# Substitutions in an antibody Fv against a START-like domain protein

The starting design is an antibody Fv modelled against a START-like domain-containing protein from Bacteroidota. Its heavy-chain CDRs sit over a target helix and reach a neighbouring loop and strands, while the light chain meets the beginning of that helix. All structures and outcomes here are computed predictions, and no binding has been measured.

Target sequence: MSAYKKFTLEYGFKTTPRLLYTAISTPEGLSRWFADMVMTEEDDIFTFKWEDSEQKARLTRFKENEFVQFTWLDDERGERFIEMHIQNEPVSSEVALIITDHSEDIDLDFSQRIWDAQVKKLQRLFNA

Starting design: VH: QVQLVQSGAEVKKPGASVKVSCKAFGYTSTYAAMHWVRQAPGQGLEWVGWILMADDYARYAQKFQGRVTMTRDTSISTAYMELSRLRSDDTAVYYCARNKNMQIGSILAYWGQGTMVTVSS VL: DIQMTQSPSSVSASVGDRVTIACQASQSISDRLNWYQQRPGKAPQLLIYKASTLQSGVPSRFSGSGSGTDFTLTINSLQPEDFATYYCQQAKEYPLTFGGGTKLEIK

Predicted starting complex, target first:
């Protein structure tokens, strides 16, 4: 089996943790930037659609206004996830979004640049 | 569903440059990688490189490093490949090919019709 | 670079036959192997990705198997439209590399 490697990315926002959390945790919020369409089942199964492909994840961990973790259902070991974590800087009014994801080496540059493009869409929603 | 349409055939002299275009129709994602693959007459397939449509990040096969430049114009959903200092052995059909989905950049699911580039005196 | 070796380089077969095409990588590529069909005068088309997964719209008579270094494309009950050249391609590392191709001719 190919080994997935964990990586993290950090992005800054001029917004509140509450507003950012809504954008990263709800089907309506995620469909504005992360995927073309997002649907849910049973409160914790999210279906993300891009063009003619889809992927399902379980919302496995979350804390309101702090973070969400989506674990991919097609991963046999249940170990491959994405996590979006909101961090306030105590000294500044800035809010950081910290993305944790996984990729094989060949796809690392591709994945990082896809995140950059997705987050740019999200930043435009907040005029960041 | 995704369709890739390439620019027409080109005839060039040795030492010239050629720029081939590839326009995407249908669902066009900023998350796409556009690959270029060539096929000399009667020969197999050779990967030239790729460019990410979201930005100008490109990666080239070593053989073409220094002679190839890949660019894109997202306002018209078009990728370009320019090959300079052409030689007769650059004569080939040049294909653009788009990755299948945003999770994997290396599965070439959608192909253009090909552009014949002939290098002769 | 990872070298991809296909065999045979050509094969003649009759409609209804079962045809097997082999592809060998110079080092382990796990399941990162794709298969393409190229009909004469046409662009390649994706048949199979990740060694064994059929692309949407590909007939079920096509199948792929293998892992590591040795891979197989199988066509069950060969049809006249299957006359084409078949290429494998590794997607384990850049540069992406292709096998030399297998030309399938219908008797």

Numbering is sequential along each chain and follows no antibody scheme. Heavy-chain Ala33, Trp50 and Leu52 gather around target Phe110. Nearby, heavy-chain Asp55 and Arg59 form salt bridges with target Arg113 and Asp109, respectively. Each variant is compared with the baseline, the best design so far.

## Heavy-chain Y31F and S106R, light-chain A91R

Together, these substitutions are predicted to cost affinity. Heavy-chain Phe31 keeps the tyrosine's packing against target Ile114, Ala117 and Gln118. Heavy-chain Arg106 gains a salt bridge to target Asp107 as light-chain Arg32 loses its own, and light-chain Arg91 only grazes the target. Two added arginines may crowd this region, but no substitution can be blamed individually.

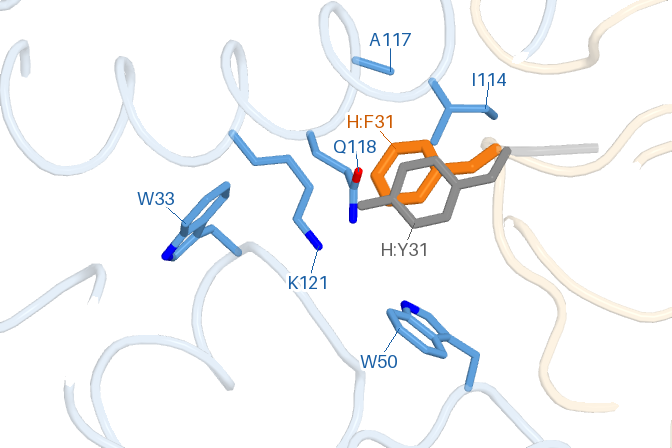
Heavy-chain Y31F near target Ile114, Ala117 and Gln118, with the old side chain gray, the new one orange and target residues blue. In every panel, a dashed line is a polar contact in that particular model; a bond that most other predictions lack is treated as absent in the text.

## Heavy-chain Y57F, M102P and Q103K

The modelled interaction is essentially unaffected. Phe57 loses contact with target Asp109, and Pro102 retains target Trp50 but releases Ile114 and Gln118. Lys103 exchanges packing against target Gln55 for a salt bridge to Asp101, which may offset those losses. The baseline stands.

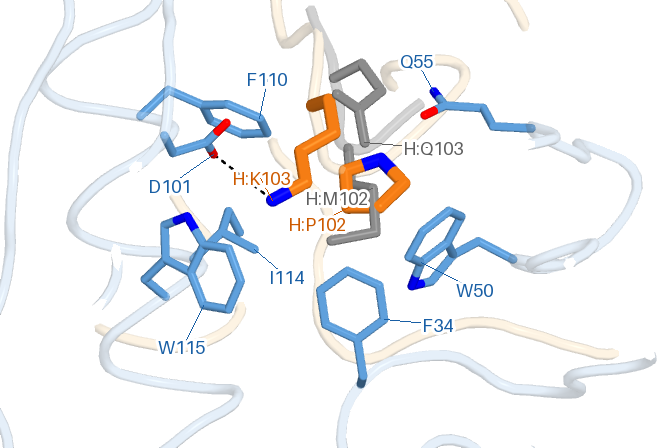
Heavy-chain Q103K and M102P with target Trp50, Gln55, Asp101 and Ile114.

## Heavy-chain D55Y

D55Y makes for a binder of about the same predicted strength. In CDR-H2, the salt bridge to target Arg113 gives way to tyrosine packing against that residue. Arginine can partner either a carboxylate or an aromatic ring, which may explain the even trade.

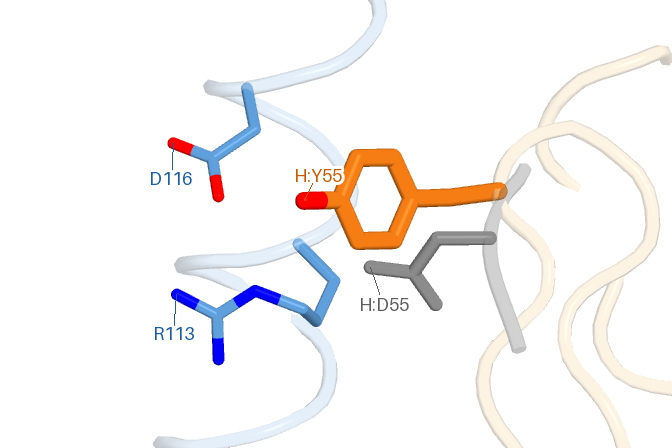
Heavy-chain D55Y with target Arg113 and Asp116.

## Heavy-chain L52E

L52E compromises predicted affinity. Glutamate keeps the leucine's contacts with target Phe110 and Arg113 and adds a salt bridge to the latter, while heavy-chain Tyr57 and Arg59 lose their polar bonds to target Asp109. Burying a charge beside a phenyl ring plausibly costs more than the new bridge returns.

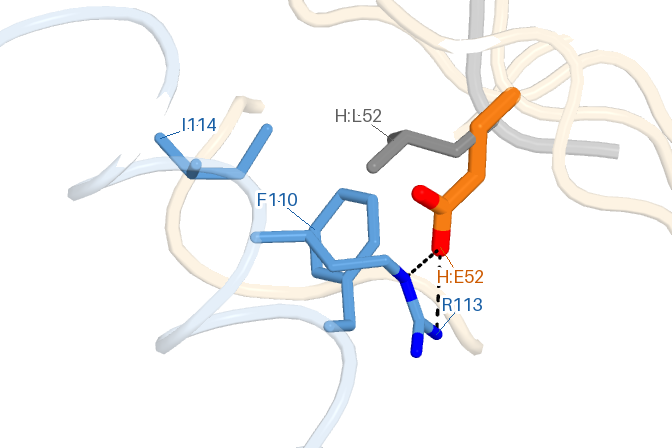
Heavy-chain L52E with target Phe110, Arg113 and Ile114.

## Heavy-chain A33L and Y57M, light-chain Y94F

In the modelled complex, this variant binds about as favorably as the baseline. Heavy-chain Leu33 still meets target Phe110, although heavy-chain Trp50 no longer does. Heavy-chain Met57 keeps target Arg113 but loses Asp109, and light-chain Phe94 stays against target Ile106. None is carried forward.

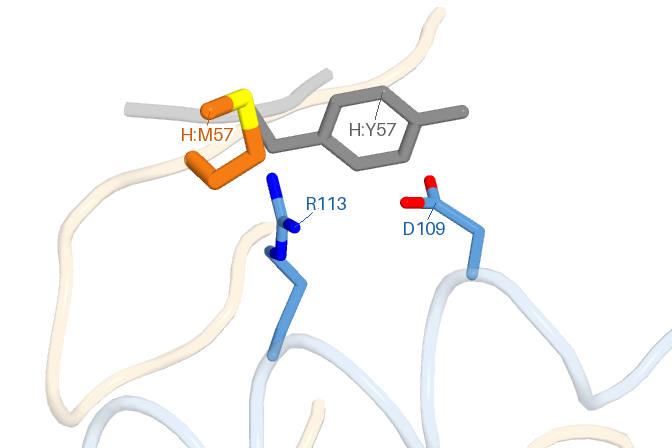
Heavy-chain Y57M with target Asp109 and Arg113.

## Light-chain K92Y

K92Y neither helps nor hurts computed binding. The CDR-L3 lysine only brushes target Glu104 and Ile106, and tyrosine brushes Ile106 alone, so the position appears peripheral.

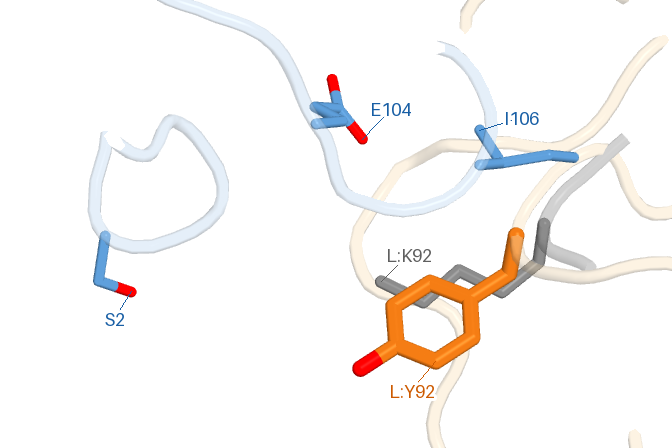
Light-chain K92Y with target Glu104 and Ile106.

## Heavy-chain Y57F

The prediction for Y57F alone is probably no real difference in affinity. Removing the hydroxyl ends the hydrogen bond and packing with target Asp109, but the ring still lies against target Arg113. That hydrogen bond seems to contribute little, perhaps because water can replace it.

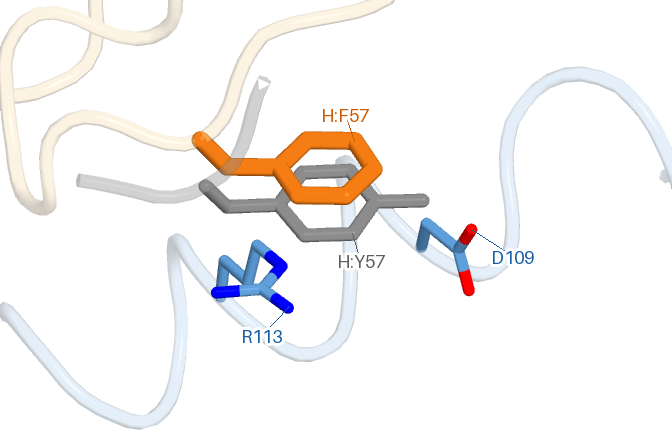
Heavy-chain Y57F with target Asp109 and Arg113.

## Heavy-chain R59D

The predicted interaction is largely unaffected by this charge reversal. Target Asp109 loses both its salt bridge to Arg59 and its hydrogen bond to heavy-chain Tyr57, and Asp59 finds no steady partner. New contacts from heavy-chain Ser106 to target Ile106 and Asp107 may compensate.

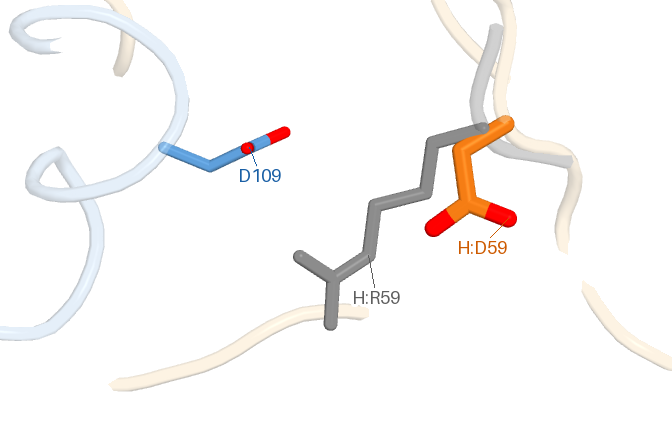
Heavy-chain R59D with target Asp109.

## Heavy-chain T28S, I104L and Y110F

These conservative substitutions make for an essentially unchanged binder in the prediction. All three original residues touch the target only lightly. Faint contacts from position 28 to target Glu51 and from position 104 to target Phe110 disappear, while heavy-chain Asn99 settles against that ring. The starting design remains the baseline.

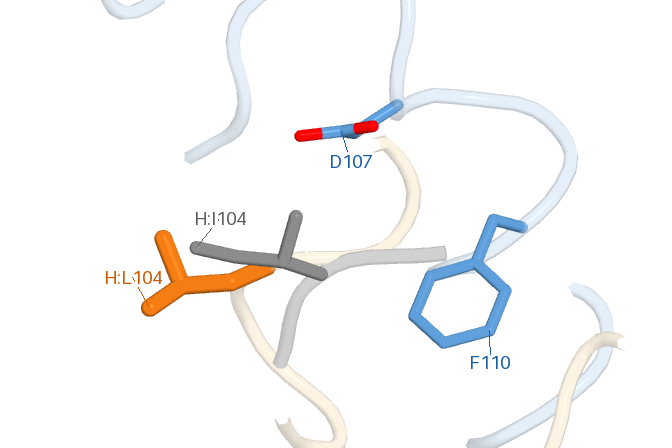
Heavy-chain I104L with target Asp107 and Phe110.

## Heavy-chain G105S

G105S boosts predicted affinity. The CDR-H3 glycine hardly reaches target Asp107 and Phe110. Serine hydrogen-bonds to Asp107 through both backbone and side chain, and also rests against Phe110. A small hydroxyl donor suits a nearby carboxylate, and these contacts appear to outweigh the lost bridge from light-chain Arg32 to the same aspartate. This variant becomes the baseline.

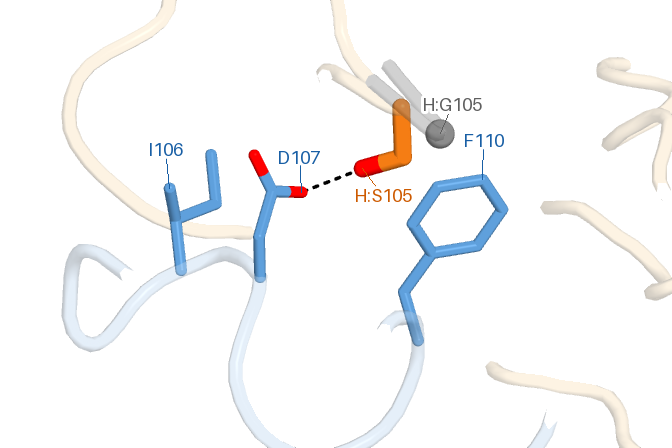
Heavy-chain G105S with target Ile106, Asp107 and Phe110.

## Heavy-chain Y57F on the G105S background

Modelled in this setting, the Y57F variant binds about as favorably as the baseline. The ring contacts both target Asp109 and Arg113, and the missing hydrogen bond again seems dispensable. Tyr57 is retained.

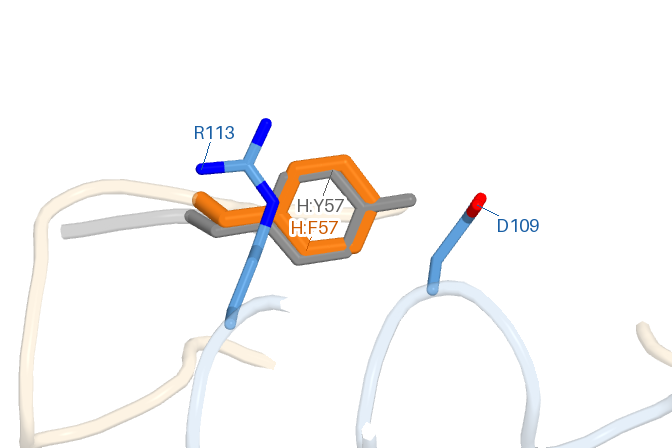
Heavy-chain Y57F beside target Asp109 and Arg113.

## Heavy-chain L52K, light-chain S30F and E93D

This combination severely hurts predicted binding. The complex cannot be placed reliably, so the new contacts are unknown. In the baseline, heavy-chain Leu52 lies against target Phe110, Arg113 and Ile114, whereas the two light-chain residues make little or no contact. A lysine beside hydrophobic residues and an arginine is the likeliest cause, though it is not tested alone.

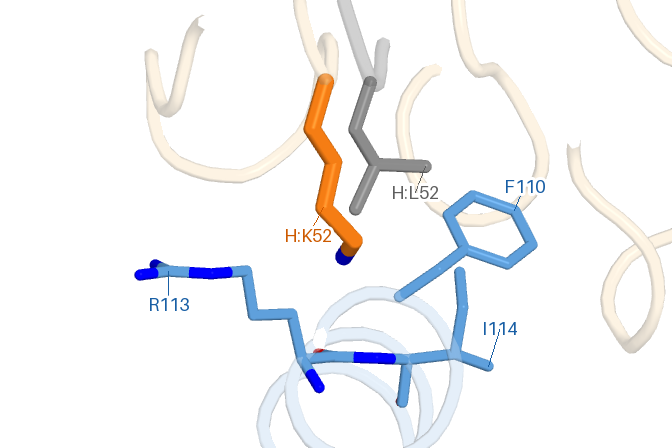
Heavy-chain L52K with target Phe110, Arg113 and Ile114.

## Heavy-chain A32H

A32H reads as a gain in predicted affinity. The CDR-H1 alanine has no steady contact and histidine only skims target Phe110, so direct contact explains little. Elsewhere, heavy-chain Thr28 and Gln103 gain hydrogen bonds to target Glu51 and Gln55, and heavy-chain Met102 gains packing against target Ile114. Heavy-chain Tyr27 and Arg98 release target Glu51. The larger side chain may act by repositioning the loops. A32H joins G105S in the baseline.

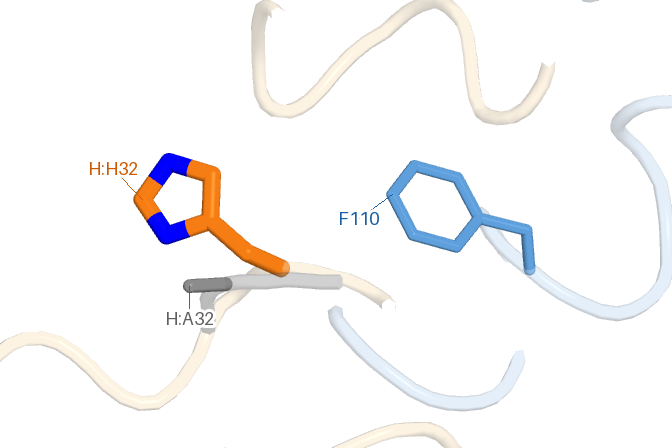
Heavy-chain A32H with target Phe110.

## Heavy-chain L52F and I104H, light-chain R32N

The computed interaction benefits. Heavy-chain Phe52 spans target Phe110, Arg113 and Ile114, where the baseline leucine meets only the first two. Heavy-chain His104 remains marginal, and light-chain Asn32 gives up a salt bridge to target Glu104. Heavy-chain Asn99 also gains packing against target Phe110, and heavy-chain Arg59 a bridge to target Asp109. Broader aromatic coverage of the helix is a plausible reason, but the credit belongs to the set. All three enter the baseline.

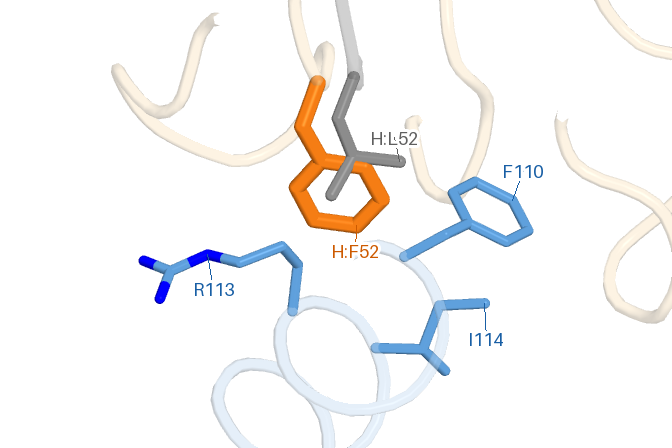
Heavy-chain L52F with target Phe110, Arg113 and Ile114.

## Heavy-chain F52L, D55E and M102P

These substitutions make for a worse predicted binder. Leu52 reaches the same target residues as phenylalanine, and Glu55 keeps the bridge to target Arg113, but Pro102 loses target Ile114. The Fv shifts, and heavy-chain Thr28 and Ser29 lose their hydrogen bonds to target Glu51. That rearrangement may explain the loss. Proline is tolerated in an earlier combination, so it cannot be singled out.

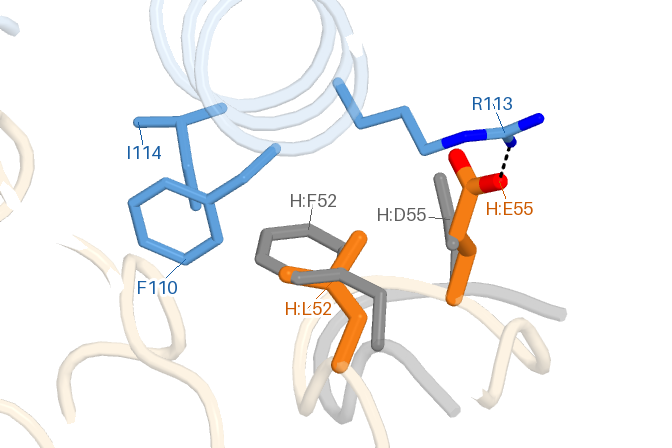
Heavy-chain F52L and D55E with target Phe110, Arg113 and Ile114.

## Heavy-chain Y57D and N99F, light-chain K92T

This set greatly compromises predicted affinity. Heavy-chain Asp57 leaves target Asp109 and bridges to Arg113, while heavy-chain Arg59 comes close to that same positive charge. Heavy-chain Phe99 meets target Phe110 as asparagine does, and light-chain Thr92 stays peripheral. Charge repulsion or excess bulk at position 99 could be responsible, but the variant does not separate them.

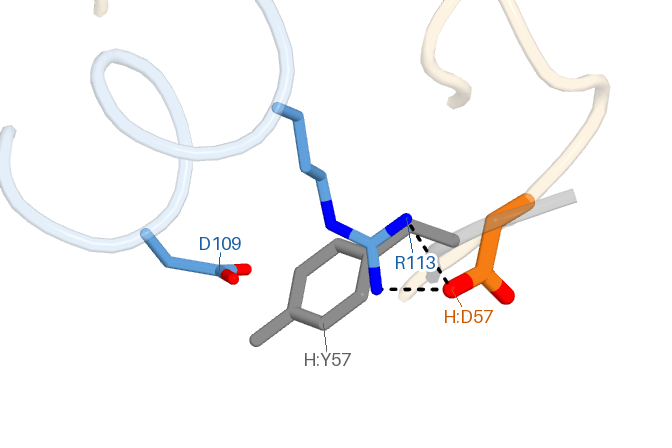
Heavy-chain Y57D with target Asp109 and Arg113.

## The resulting design

The best design carries heavy-chain A32H, L52F, I104H and G105S with light-chain R32N. Its predicted binding is far better than that of the starting design.

Final design: VH: QVQLVQSGAEVKKPGASVKVSCKAFGYTSTYHAMHWVRQAPGQGLEWVGWIFMADDYARYAQKFQGRVTMTRDTSISTAYMELSRLRSDDTAVYYCARNKNMQHSSILAYWGQGTMVTVSS VL: DIQMTQSPSSVSASVGDRVTIACQASQSISDNLNWYQQRPGKAPQLLIYKASTLQSGVPSRFSGSGSGTDFTLTINSLQPEDFATYYCQQAKEYPLTFGGGTKLEIK

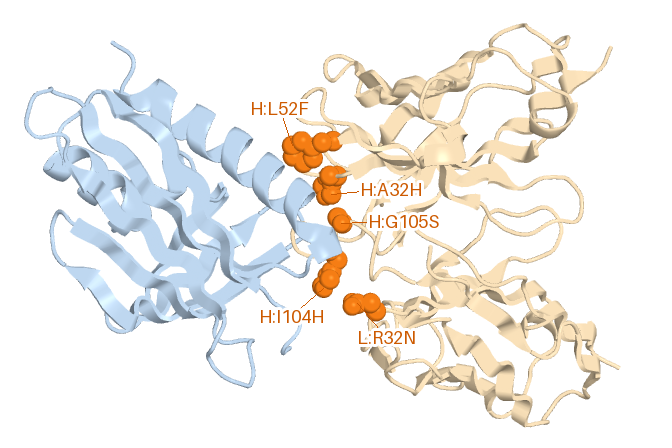
The whole final complex, with the target pale blue, the binder pale orange and side chains that differ from the start as orange spheres.

## What the target wants from a binder

The predictions favor uncharged packing over target Phe110 and Ile114, supplied by heavy-chain Tyr31, Ala33, Trp50, Phe52, Asn99 and Met102. Heavy-chain position 52 appears to need a hydrophobic side chain. The individually supported gains are a small hydrogen-bond donor at heavy-chain 105, facing target Asp107, and histidine at heavy-chain 32, which probably acts indirectly.

Around this core, the best model has hydrogen bonds from heavy-chain Thr28 and Ser29 to target Glu51, and light-chain Tyr94 against target Ile106. Heavy-chain positions 55, 57 and 59 each tolerate losing a polar bond. The predictions argue against a charge at heavy-chain 52, even one that forms a salt bridge. More tentatively, they disfavor extra arginines near target Ile106, a positive charge close to target Arg113, and combinations that break the CDR-H1 hydrogen bonds to target Glu51.